# Shaping a minibinder against a YgjP-like metallopeptidase domain protein

The starting design is an 85-residue minibinder that holds its target, a YgjP-like metallopeptidase domain-containing protein from Amycolatopsis, with one strand and one helix. All structures and binding effects described here are inferred by computation, not observed in experiments.

Target sequence: MRRSQRRHRTVTAYWKDDTLVVLIPARMTRAEEKHWVAEMERKLQRAEPRRPAPPKTSDDALLARCTLLSGKYLDGTATPASVRWVPPMRTRWASCTPVDATIRVSDRLRKVPTWVLDYVLVHELAHLREPGHDAAFWSLVRRYPKMDRAMGYLEGLAAAAGWGIDTED

Starting binder: QSPGNLPYEPVFDEDGRVDYWQSVVPKAWVIDPELRYEVVMNAIFMAMIQAEKVEYDGDAEITLKPDPDDPNNHLIRFRFLDPNR

A model of the two together, with the target as the first chain:
């Protein structure tokens, strides 16, 4: 039993399938504690899940992403009760029903770049605060820095595919 | 209860020794990265308190995983890995 411990151990965090795993030394000096608190915040926020397979983003992942985007762009005040992938809608990429706080996202968006999907989610989250498409609504959506690029991407995608999607939804 | 203050219960192995300590958290606290961080930090601090109490000097593992019996919850656990500490 001796312990002259020199150690420096790091804190490790990673996803193993749907389980977040964190490995730590159970006893640390005060200097080590201060250091790892700063590191743990970064590691936990950056750790990526390794899931056995959904090759598609799940509904739970959409809800988590909406929570992140609401905090980042909408002051954390746009909180949906549910977010779901749905089969393609005829004239829209997504919809929000504010009275129920539900958001539906077209399966057509599963393959678009993340920054395009994020725009659509911010757009629908903004309806939880401003149900119309007036200046107040657009002032919320414009907080997303890539709004104009994402709108252009979606217009191009709809035109190339021959879909009759309303671009101002 | 809150993500920073969870009630942990011991779970025992076949020999009657503690295998791990566990608490149950709602799925919403795992999906939100900031709440998930608080849940995990609480587990880490509880593991360190328990390690000091029993003078354990090895590594601890914290896991946060879906509850197989209730899809609305997750299980947060900590355990001590090194029998020779």
């Amino acid at each position: 039993m001796r312990r002259s411990q020199r150690r420096h151990r790091t804190v490790t965090a990673y996803w193993k399938d749907d389980t977040l795993v964190v490995l730590i030394p159970a006893r640390m000096t005060r200097a080590e504690e201060k250091h790892w608190v700063a590191e743990m915040e970064r590691k936990l926020q950056r750790a990526e899940p390794r899931r056995p397979a959904p090759p598609k983003t799940s509904d739970d992942a959409l809800l988590a992403r909406c929570t992140l985007l609401s905090g980042k762009y909408l002051d954390g005040t746009a909180t949906p009760a549910s977010v779901r992938w749905v089969p393609p809608m005829r004239t829209r990429w997504a919809s929000c029903t504010p009275v129920d706080a539900t958001i539906r996202v077209s399966d057509r968006l599963r393959k678009v770049p993340t920054w395009v999907l994020d725009y659509v989610l911010v757009h629908e989250l903004a309806h939880l605060r401003e149900p119309g498409h007036d200046a107040a609504f657009w002032s919320l959506v414009r907080r997303y820095p890539k709004m104009d690029r994402a709108m252009g991407y979606l217009e191009g995608l709809a035109a190339a595919a021959g879909w009759g999607i309303d671009t101002e939804d | 209860q809150s993500p920073g203050n969870l009630p942990y219960e011991p779970v025992f192995d076949e020999d009657g020794r503690v295998d791990y300590w566990q608490s149950v958290v709602p799925k919403a606290w795992v999906i939100d990265p900031e709440l998930r961080y608080e849940v995990v930090m609480n587990a880490i601090f509880m593991a360190m308190i328990q390690a000091e109490k029993v003078e354990y000097d090895g590594d601890a593992e914290i896991t946060l995983k879906p509850d197989p019996d209730d899809p609305n919850n997750h299980l947060i656990r900590f355990r001590f890995l090194d029998p020779n500490r």

The binder's third strand lies along a target strand, with binder Ala60, Ile62 and Leu64 making backbone hydrogen bonds to target Ile24, Val22 and Leu20. Binder Gly58 extends the pairing to target Ala26. Alongside, the binder's second helix lays Tyr37, Val40, Met41, Ile44 and Phe45 over a largely hydrophobic surface that includes target Ile24, Trp36, Met40 and Leu44. Near the ends of that helix, binder Arg36 rests on target Trp15 and Leu20, and binder Ala51 on target Ala26 and Arg27.

Each round makes one or more replacements in the parent, the best binder up to that point, and is judged against it.

## Round 1: Positions 40, 48 and 63

With Val40Ile + Met48Tyr + Thr63Leu, predicted affinity is lower. Each larger side chain finds something to touch. In the second helix, Ile40 trades target Leu44 for Leu20 and Val22, while Tyr48 lies against target Ile24, Ala26 and Met28, a region the methionine only grazed. On the strand, Leu63 adds target Val21 to its contact with Thr19.

The binder shifts, however, and its Tyr37 and Ala51 lose target Leu44 and Ala26 respectively. The added bulk may disturb how the helix sits, though no single replacement can be blamed. The starting design remains the parent.

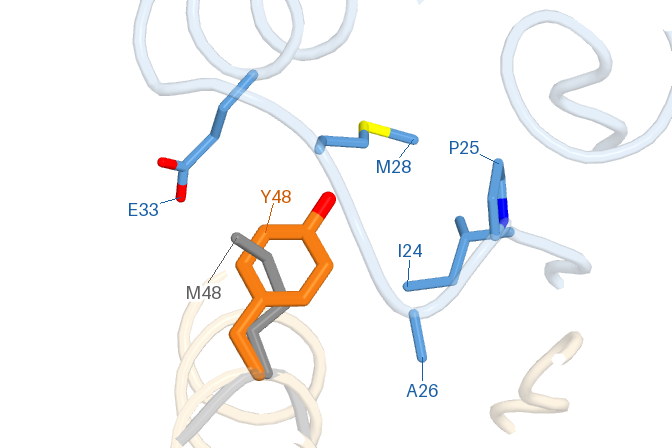
Met48Tyr near target Ile24, Ala26 and Met28, with the old binder laid onto the new pose, the old side chain in gray, the new one in orange and target residues in blue. In every panel, a dashed line is a polar contact in that particular model; the discussion ignores those that don't recur across predictions.

## Round 2: Positions 57, 61 and 62

Asp57Gln + Glu61Ala + Ile62Met is predicted to diminish binding. Loop position 57 stays at the fringe of the interface. On the pairing strand, Ala61 is too short to reproduce the glutamate's packing against target Val21 and Leu23. Met62 keeps the backbone bond to target Val22, but its side chain moves from target Ile24 to Leu20 and Val22.

The binder's helix also loses several contacts as the pose moves. Since glutamate and isoleucine are replaced together, it is only a possibility that either is needed to seat the strand.

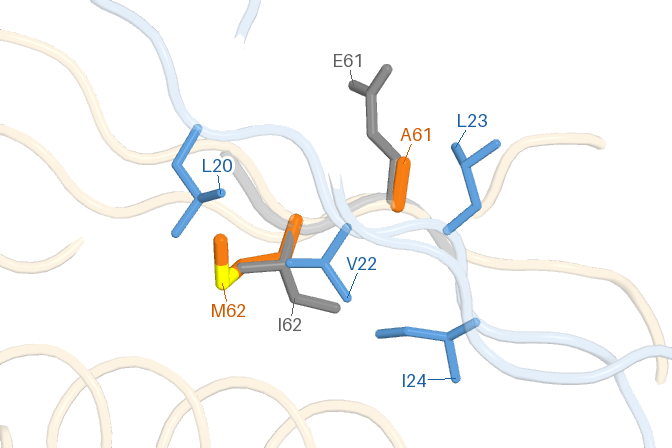
Ile62Met and Glu61Ala beside target Leu20, Val22, Leu23 and Ile24, with the old binder laid onto the new pose.

## Round 3: Positions 36, 45 and 51

Arg36Lys + Phe45Tyr + Ala51Glu is far inferior by the score. The binder can no longer be placed reliably, so there are no new contacts to read. All three positions in the second helix pack against the target in the parent. Plausibly, a hydroxyl beside target Trp36 or a carboxylate at the close contact with target Ala26 is hard to accommodate, but the lysine could also contribute.

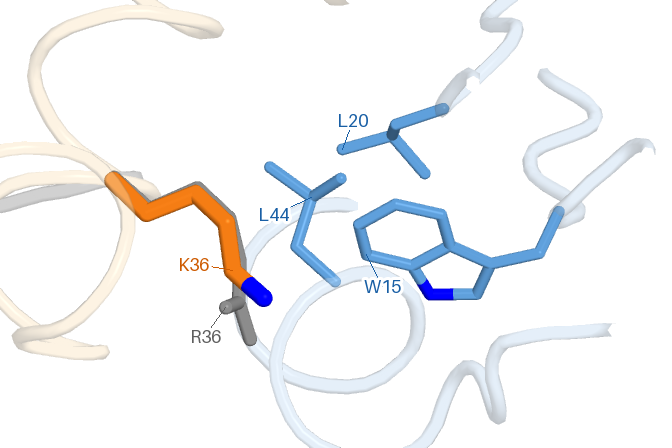
Arg36Lys near target Trp15, Leu20 and Leu44, with the variant laid onto the parent's pose.

## Round 4: Position 59

Asp59Ile leaves predicted affinity about the same. The aspartate, at the start of the pairing strand, only brushes target Ile24, Pro25 and Ala26. Isoleucine packs against target Leu23 and Ile24 in a shifted pose. That looks like a sensible hydrophobic match, yet it brings no net benefit and is not kept.

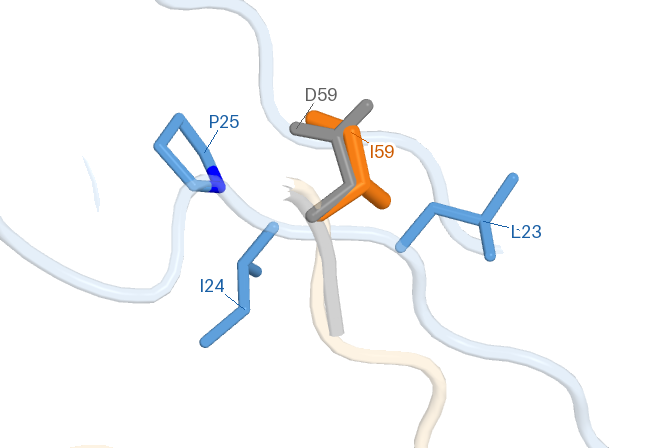
Asp59Ile beside target Leu23, Ile24 and Pro25, with the old binder laid onto the new pose.

## Round 5: Positions 37, 51 and 80

The modelled interface deteriorates sharply with Tyr37Phe + Ala51Ile + Phe80Asp, and no dependable pose emerges. Position 37 loses its hydroxyl from a ring that lay on target Met40, Glu41 and Leu44. Position 51 gains a branched side chain where alanine fitted against target Ala26 and Arg27.

Phe80, in the fourth strand, hardly reaches the target, but exchanging an aromatic ring for a charge could unsettle the binder's own fold. These explanations cannot be separated.

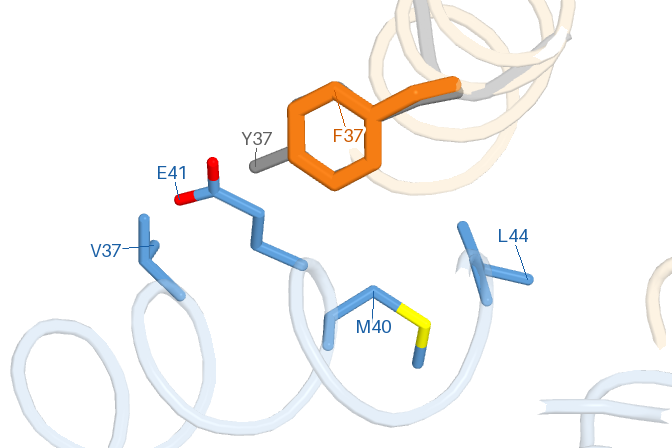
Tyr37Phe near target Val37, Met40, Glu41 and Leu44, with the variant laid onto the parent's pose.

## Round 6: Positions 27, 45 and 51

Lys27Gly + Phe45Tyr + Ala51Glu gives much lower predicted affinity. Position 27, in the first helix, has no consistent target contact before or after. Tyr45 gives up the phenylalanine's packing on target Trp36 and just skims target Glu33, while Glu51 comes away from the target. The binder's Tyr56 and Gly58 both lose their hold on target Ala26.

Phe45Tyr and Ala51Glu also appear together in round 3, which casts suspicion on the pair without saying which matters more.

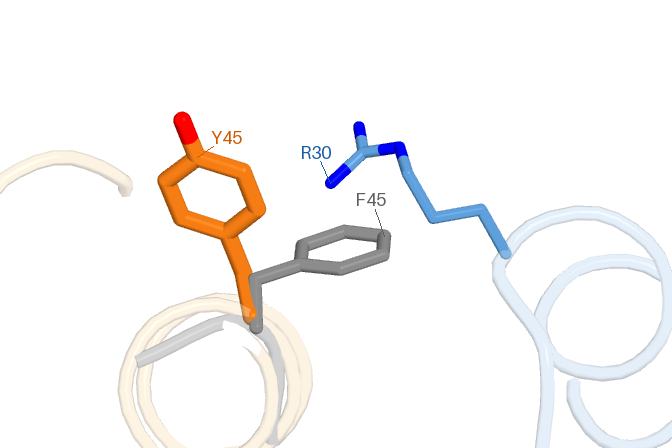
Phe45Tyr with target Arg30, the old binder laid onto the new pose.

## Round 7: Position 59

Asp59Asn is about level with the parent by the score. The neutral amide stays as loosely associated with target Ile24, Pro25 and Ala26 as the acid was, although the pose moves and binder Met41 picks up target Val37. Taken with round 4, this suggests that position 59 is permissive, accepting acidic, neutral polar and hydrophobic side chains. The parent is unchanged.

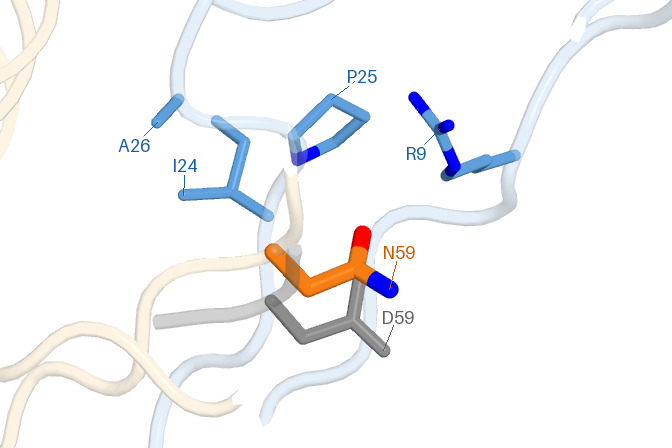
Asp59Asn beside target Arg9, Ile24, Pro25 and Ala26.

## Round 8: Position 60

On its own, Ala60Phe is predicted to diminish binding. Like the alanine, the phenylalanine packs against target Ile24 and makes a backbone hydrogen bond to it, so the ring acquires no new partner.

The binder moves, and its Ala51, Tyr56 and Gly58 all lose their contacts with target Ala26. New contacts from binder Asp59 and Ile62 evidently do not compensate. I read this as a spot where a small side chain lets the neighbouring loop settle against the target.

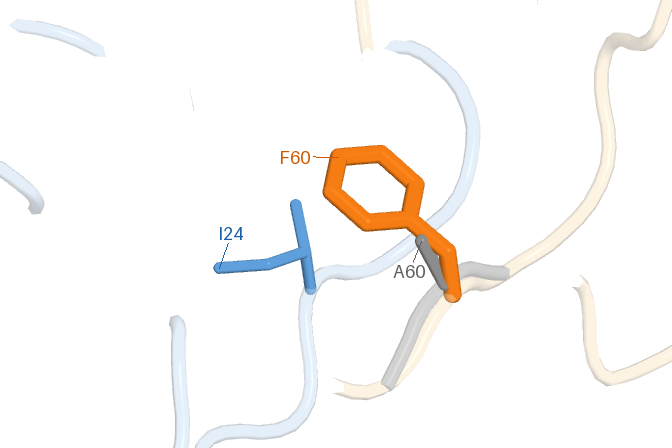
Ala60Phe against target Ile24, with the old binder laid onto the new pose.

## Round 9: Positions 31, 32 and 48

The modelled interface neither improves nor deteriorates appreciably with Ile31Pro + Asp32Glu + Met48Phe. Positions 31 and 32, where the first helix gives way to a loop, previously had no stable target contact. Now Pro31 meets target Pro54, and Glu32 comes just within reach of target Ala64 and Leu68. Phe48 covers target Ile24, Ala26 and Met28.

In the shifted pose, binder Trp29 also hydrogen-bonds to target Thr67, and binder Glu34 touches target Leu68. These additions do not explain the flat result, and the starting design is still the parent.

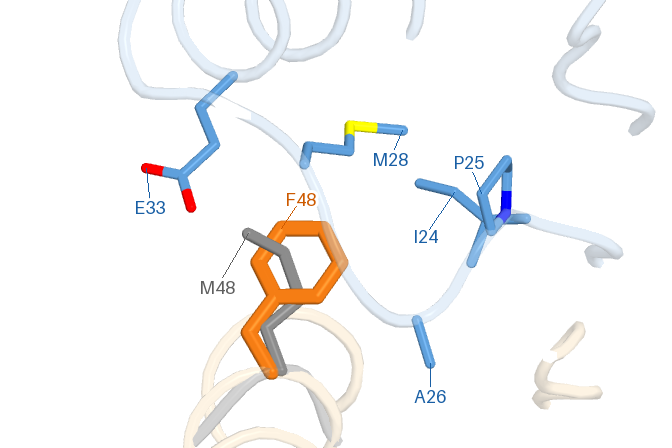
Met48Phe near target Ile24, Ala26 and Met28, with the old binder laid onto the new pose.

## Round 10: Positions 32, 36 and 48

Asp32Trp + Arg36Leu + Met48Phe is predicted to boost binding. Where the aspartate made no lasting contact, Trp32 packs against target Thr57, Ala61 and Arg65 and hydrogen-bonds to the backbone of target Ala61. An indole suits such a site, offering both a broad nonpolar face and a hydrogen-bond donor. Leu36 keeps the arginine's contact with target Leu20 but not Trp15, and Phe48 lies on target Ile24, Ala26 and Glu33.

As the binder repositions, a second patch takes shape. Its Ala28 meets target Asp60, its Val30 backbone bonds to target Arg51, and its Glu34 forms a salt bridge with target Arg65. Binder Ile62 loses target Ile24. Trp32 is a tempting explanation for the gain, especially as Phe48 accompanied no gain in round 9, but none of the three is tested alone. All are carried into the new parent.

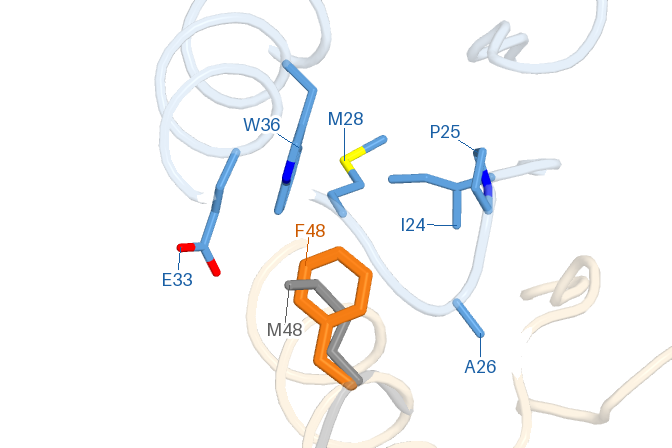
Met48Phe among target Ile24, Ala26, Met28, Glu33 and Trp36, with the old binder laid onto the new pose.

## Round 11: Positions 34, 51 and 57

Compared with the new parent, Glu34Ile + Ala51Met + Asp57Asn is inferior by the score. Isoleucine cannot form the glutamate's salt bridge to target Arg65, and it loses the packing on target Leu68 too. Met51 leaves target Ala26 and Arg27 and only grazes Ile24, while Asn57 stays peripheral.

The second patch loosens, with binder Ala28, Val30 and Trp32 each losing a partner. Binder Asp59 gains a salt bridge to target Arg9, but apparently this is not enough to offset the losses.

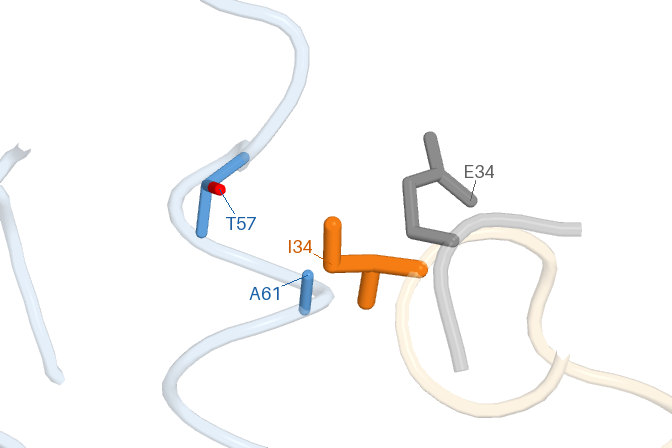
Glu34Ile with target Thr57 and Ala61, the old binder laid onto the new pose.

## Round 12: Positions 33, 41 and 64

Predicted affinity is far lower for Pro33Leu + Met41His + Leu64Tyr, and the variant's placement is too uncertain to assign contacts. In the parent, Pro33 opens the second helix and lightly touches target Glu48, Met41 lies on target Val37 and Met40, and Leu64 pairs with target Leu20. A polar histidine on that hydrophobic face, or a bulky ring on the pairing strand, could be responsible, as could losing the proline's rigidity.

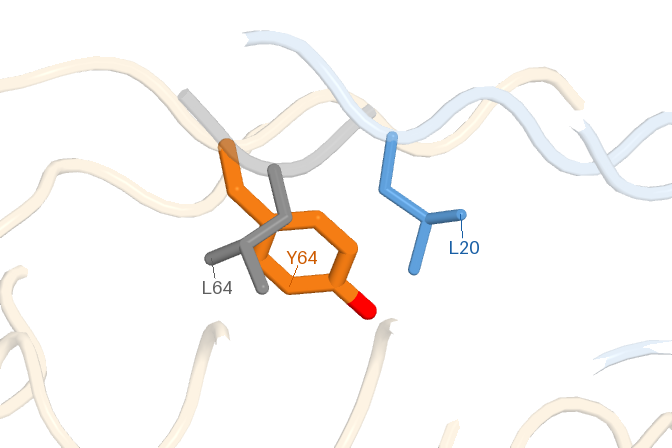
Leu64Tyr beside target Leu20, with the variant laid onto the parent's pose.

## Round 13: Position 31

The modelled interface improves with Ile31Thr. At the end of the first helix, the isoleucine made only glancing contact with target Arg51 and Ala61, whereas threonine packs against target Ala61 with no shift in pose.

The gain belongs to this one replacement. A smaller, more polar side chain probably fits this charge-lined edge more comfortably, although no new hydrogen bond appears. Thr31 joins the parent.

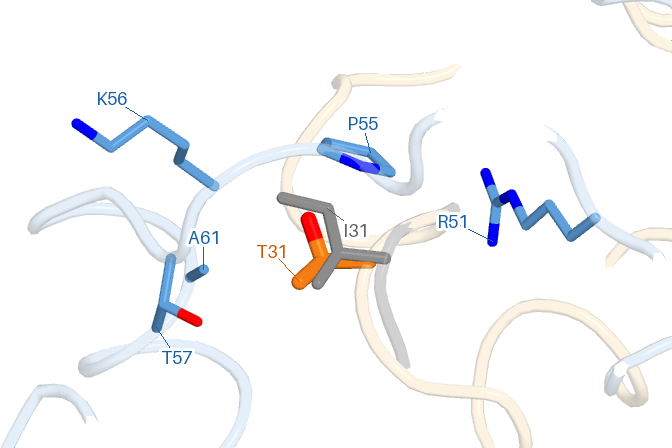
Ile31Thr among target Arg51, Pro55, Lys56, Thr57 and Ala61.

## Round 14: Positions 34, 35 and 80

Glu34Lys + Leu35Ile + Phe80Gln is predicted to diminish binding greatly. Lys34 reverses the charge that paired with target Arg65, and Ile35 no longer packs on target Ala64 and Leu68 as the leucine did. Gln80 loses the contact that Phe80 now makes with target Ala26.

None of the three holds a steady target contact, and binder Ala28 and Val30 let go as the pose changes. As in round 11, removing the acid accompanies a weakened second patch, though again other replacements are present.

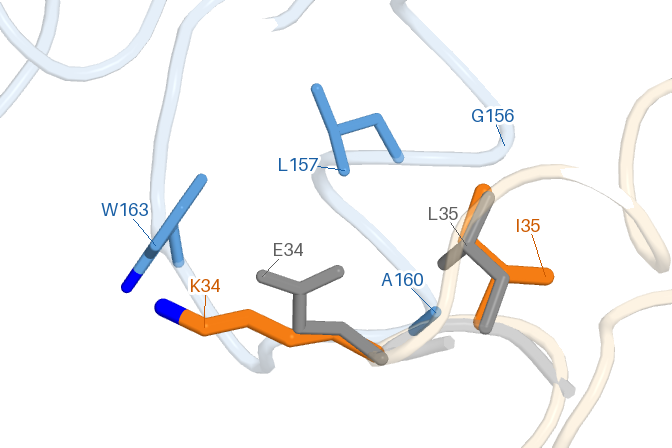
Leu35Ile and Glu34Lys with target Gly156, Leu157, Ala160 and Trp163, the old binder laid onto the new pose.

## Round 15: Position 35

With Leu35Pro alone, the modelled interface deteriorates severely. Proline still touches target Leu68 but loses Ala64. Nearby, binder Ala28 releases target Asp60 and Ala61, and binder Trp32 releases target Thr57.

The overall pose holds, and binder Met41 and Ile44 even gain contact with target Trp36, so the damage looks local. Proline lacks leucine's reach and may also distort the start of the helix.

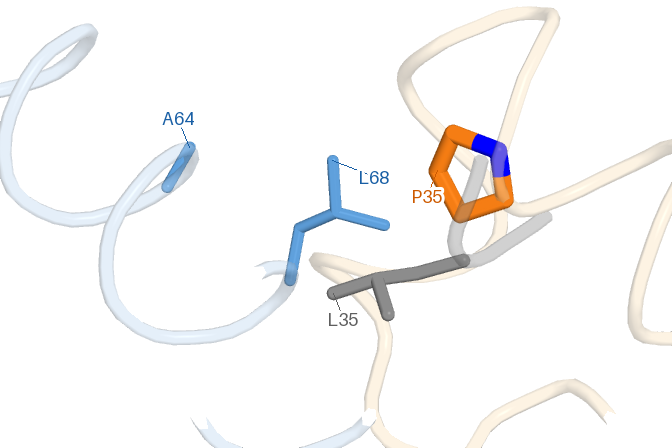
Leu35Pro beside target Ala64 and Leu68.

## Round 16: Positions 30, 31 and 33

By the score, Val30Trp + Thr31Tyr + Pro33Tyr is markedly inferior. Trp30 packs on target Arg51 and Pro52, but the valine's backbone hydrogen bond to that arginine is gone. Tyr31 touches target Ala61, as threonine did. Tyr33 extends from target Glu48 to Leu44 and Gln45 and bonds to the backbone of target Glu41.

Meanwhile, binder Ala28, Trp32 and Met41 each lose a contact. Three large rings may crowd a segment that already fitted closely, so the parent stands.

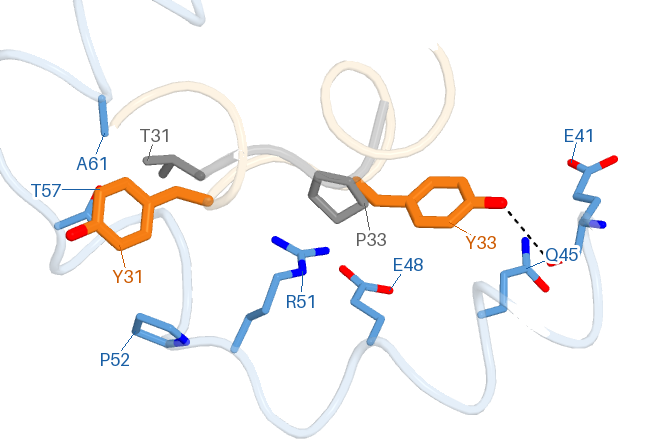
Thr31Tyr and Pro33Tyr near target Glu41, Gln45, Glu48, Arg51 and Ala61.

## What the target favors

The best design is the one from round 13, carrying Ile31Thr + Asp32Trp + Arg36Leu + Met48Phe. It is far superior to the starting design by the score, and its interface is predicted with confidence.

Final binder: QSPGNLPYEPVFDEDGRVDYWQSVVPKAWVTWPELLYEVVMNAIFMAFIQAEKVEYDGDAEITLKPDPDDPNNHLIRFRFLDPNR

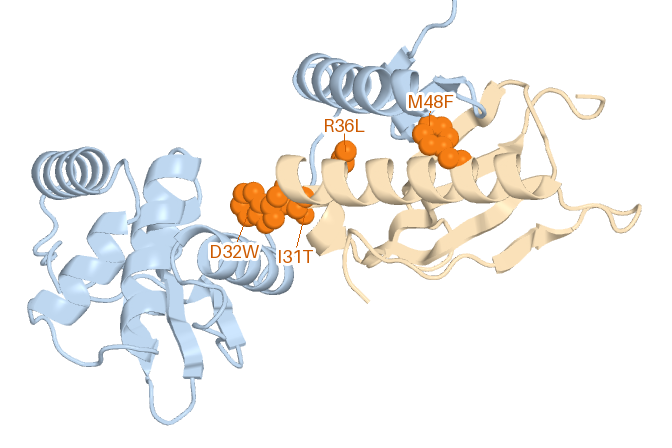
The final complex, with the target in pale blue, the binder in pale orange and the side chains that differ from the start as orange spheres.

The predictions favor a binder that keeps its backbone pairing, from Gly58, Ala60, Ile62 and Leu64, with the target stretch running from Leu20 to Ala26. Binder position 60 prefers alanine to a bulky ring, while position 59 tolerates varied chemistry. Alanine also looks the safest choice at binder position 51, although it is never replaced alone.

Beside the strand, the favored helix presents a mostly hydrophobic face. Binder Leu36 rests on target Trp15 in the final model, and binder Tyr37, Val40, Met41 and Ile44 cover target Leu44, Met40, Val37 and Ile24. Binder Phe48 lies over target Ile24, Ala26 and Met28.

The predictions also favor engaging the target's Thr57 to Leu68 region, using the binder's compact Thr31, aromatic Trp32, acidic Glu34 opposite target Arg65, and Leu35 against target Ala64 and Leu68. Of these, single replacements directly support only Thr31 and Leu35.

The clearest things to avoid in the binder are proline at 35 and phenylalanine at 60. Combined replacements also caution against losing the acid at 34, pairing Tyr45 with Glu51, putting a polar group at 41 or a charge at 80, and crowding positions 30, 31 and 33 with rings. Across the run, extra contacts at one residue often come with lower predicted affinity when established contacts elsewhere are lost.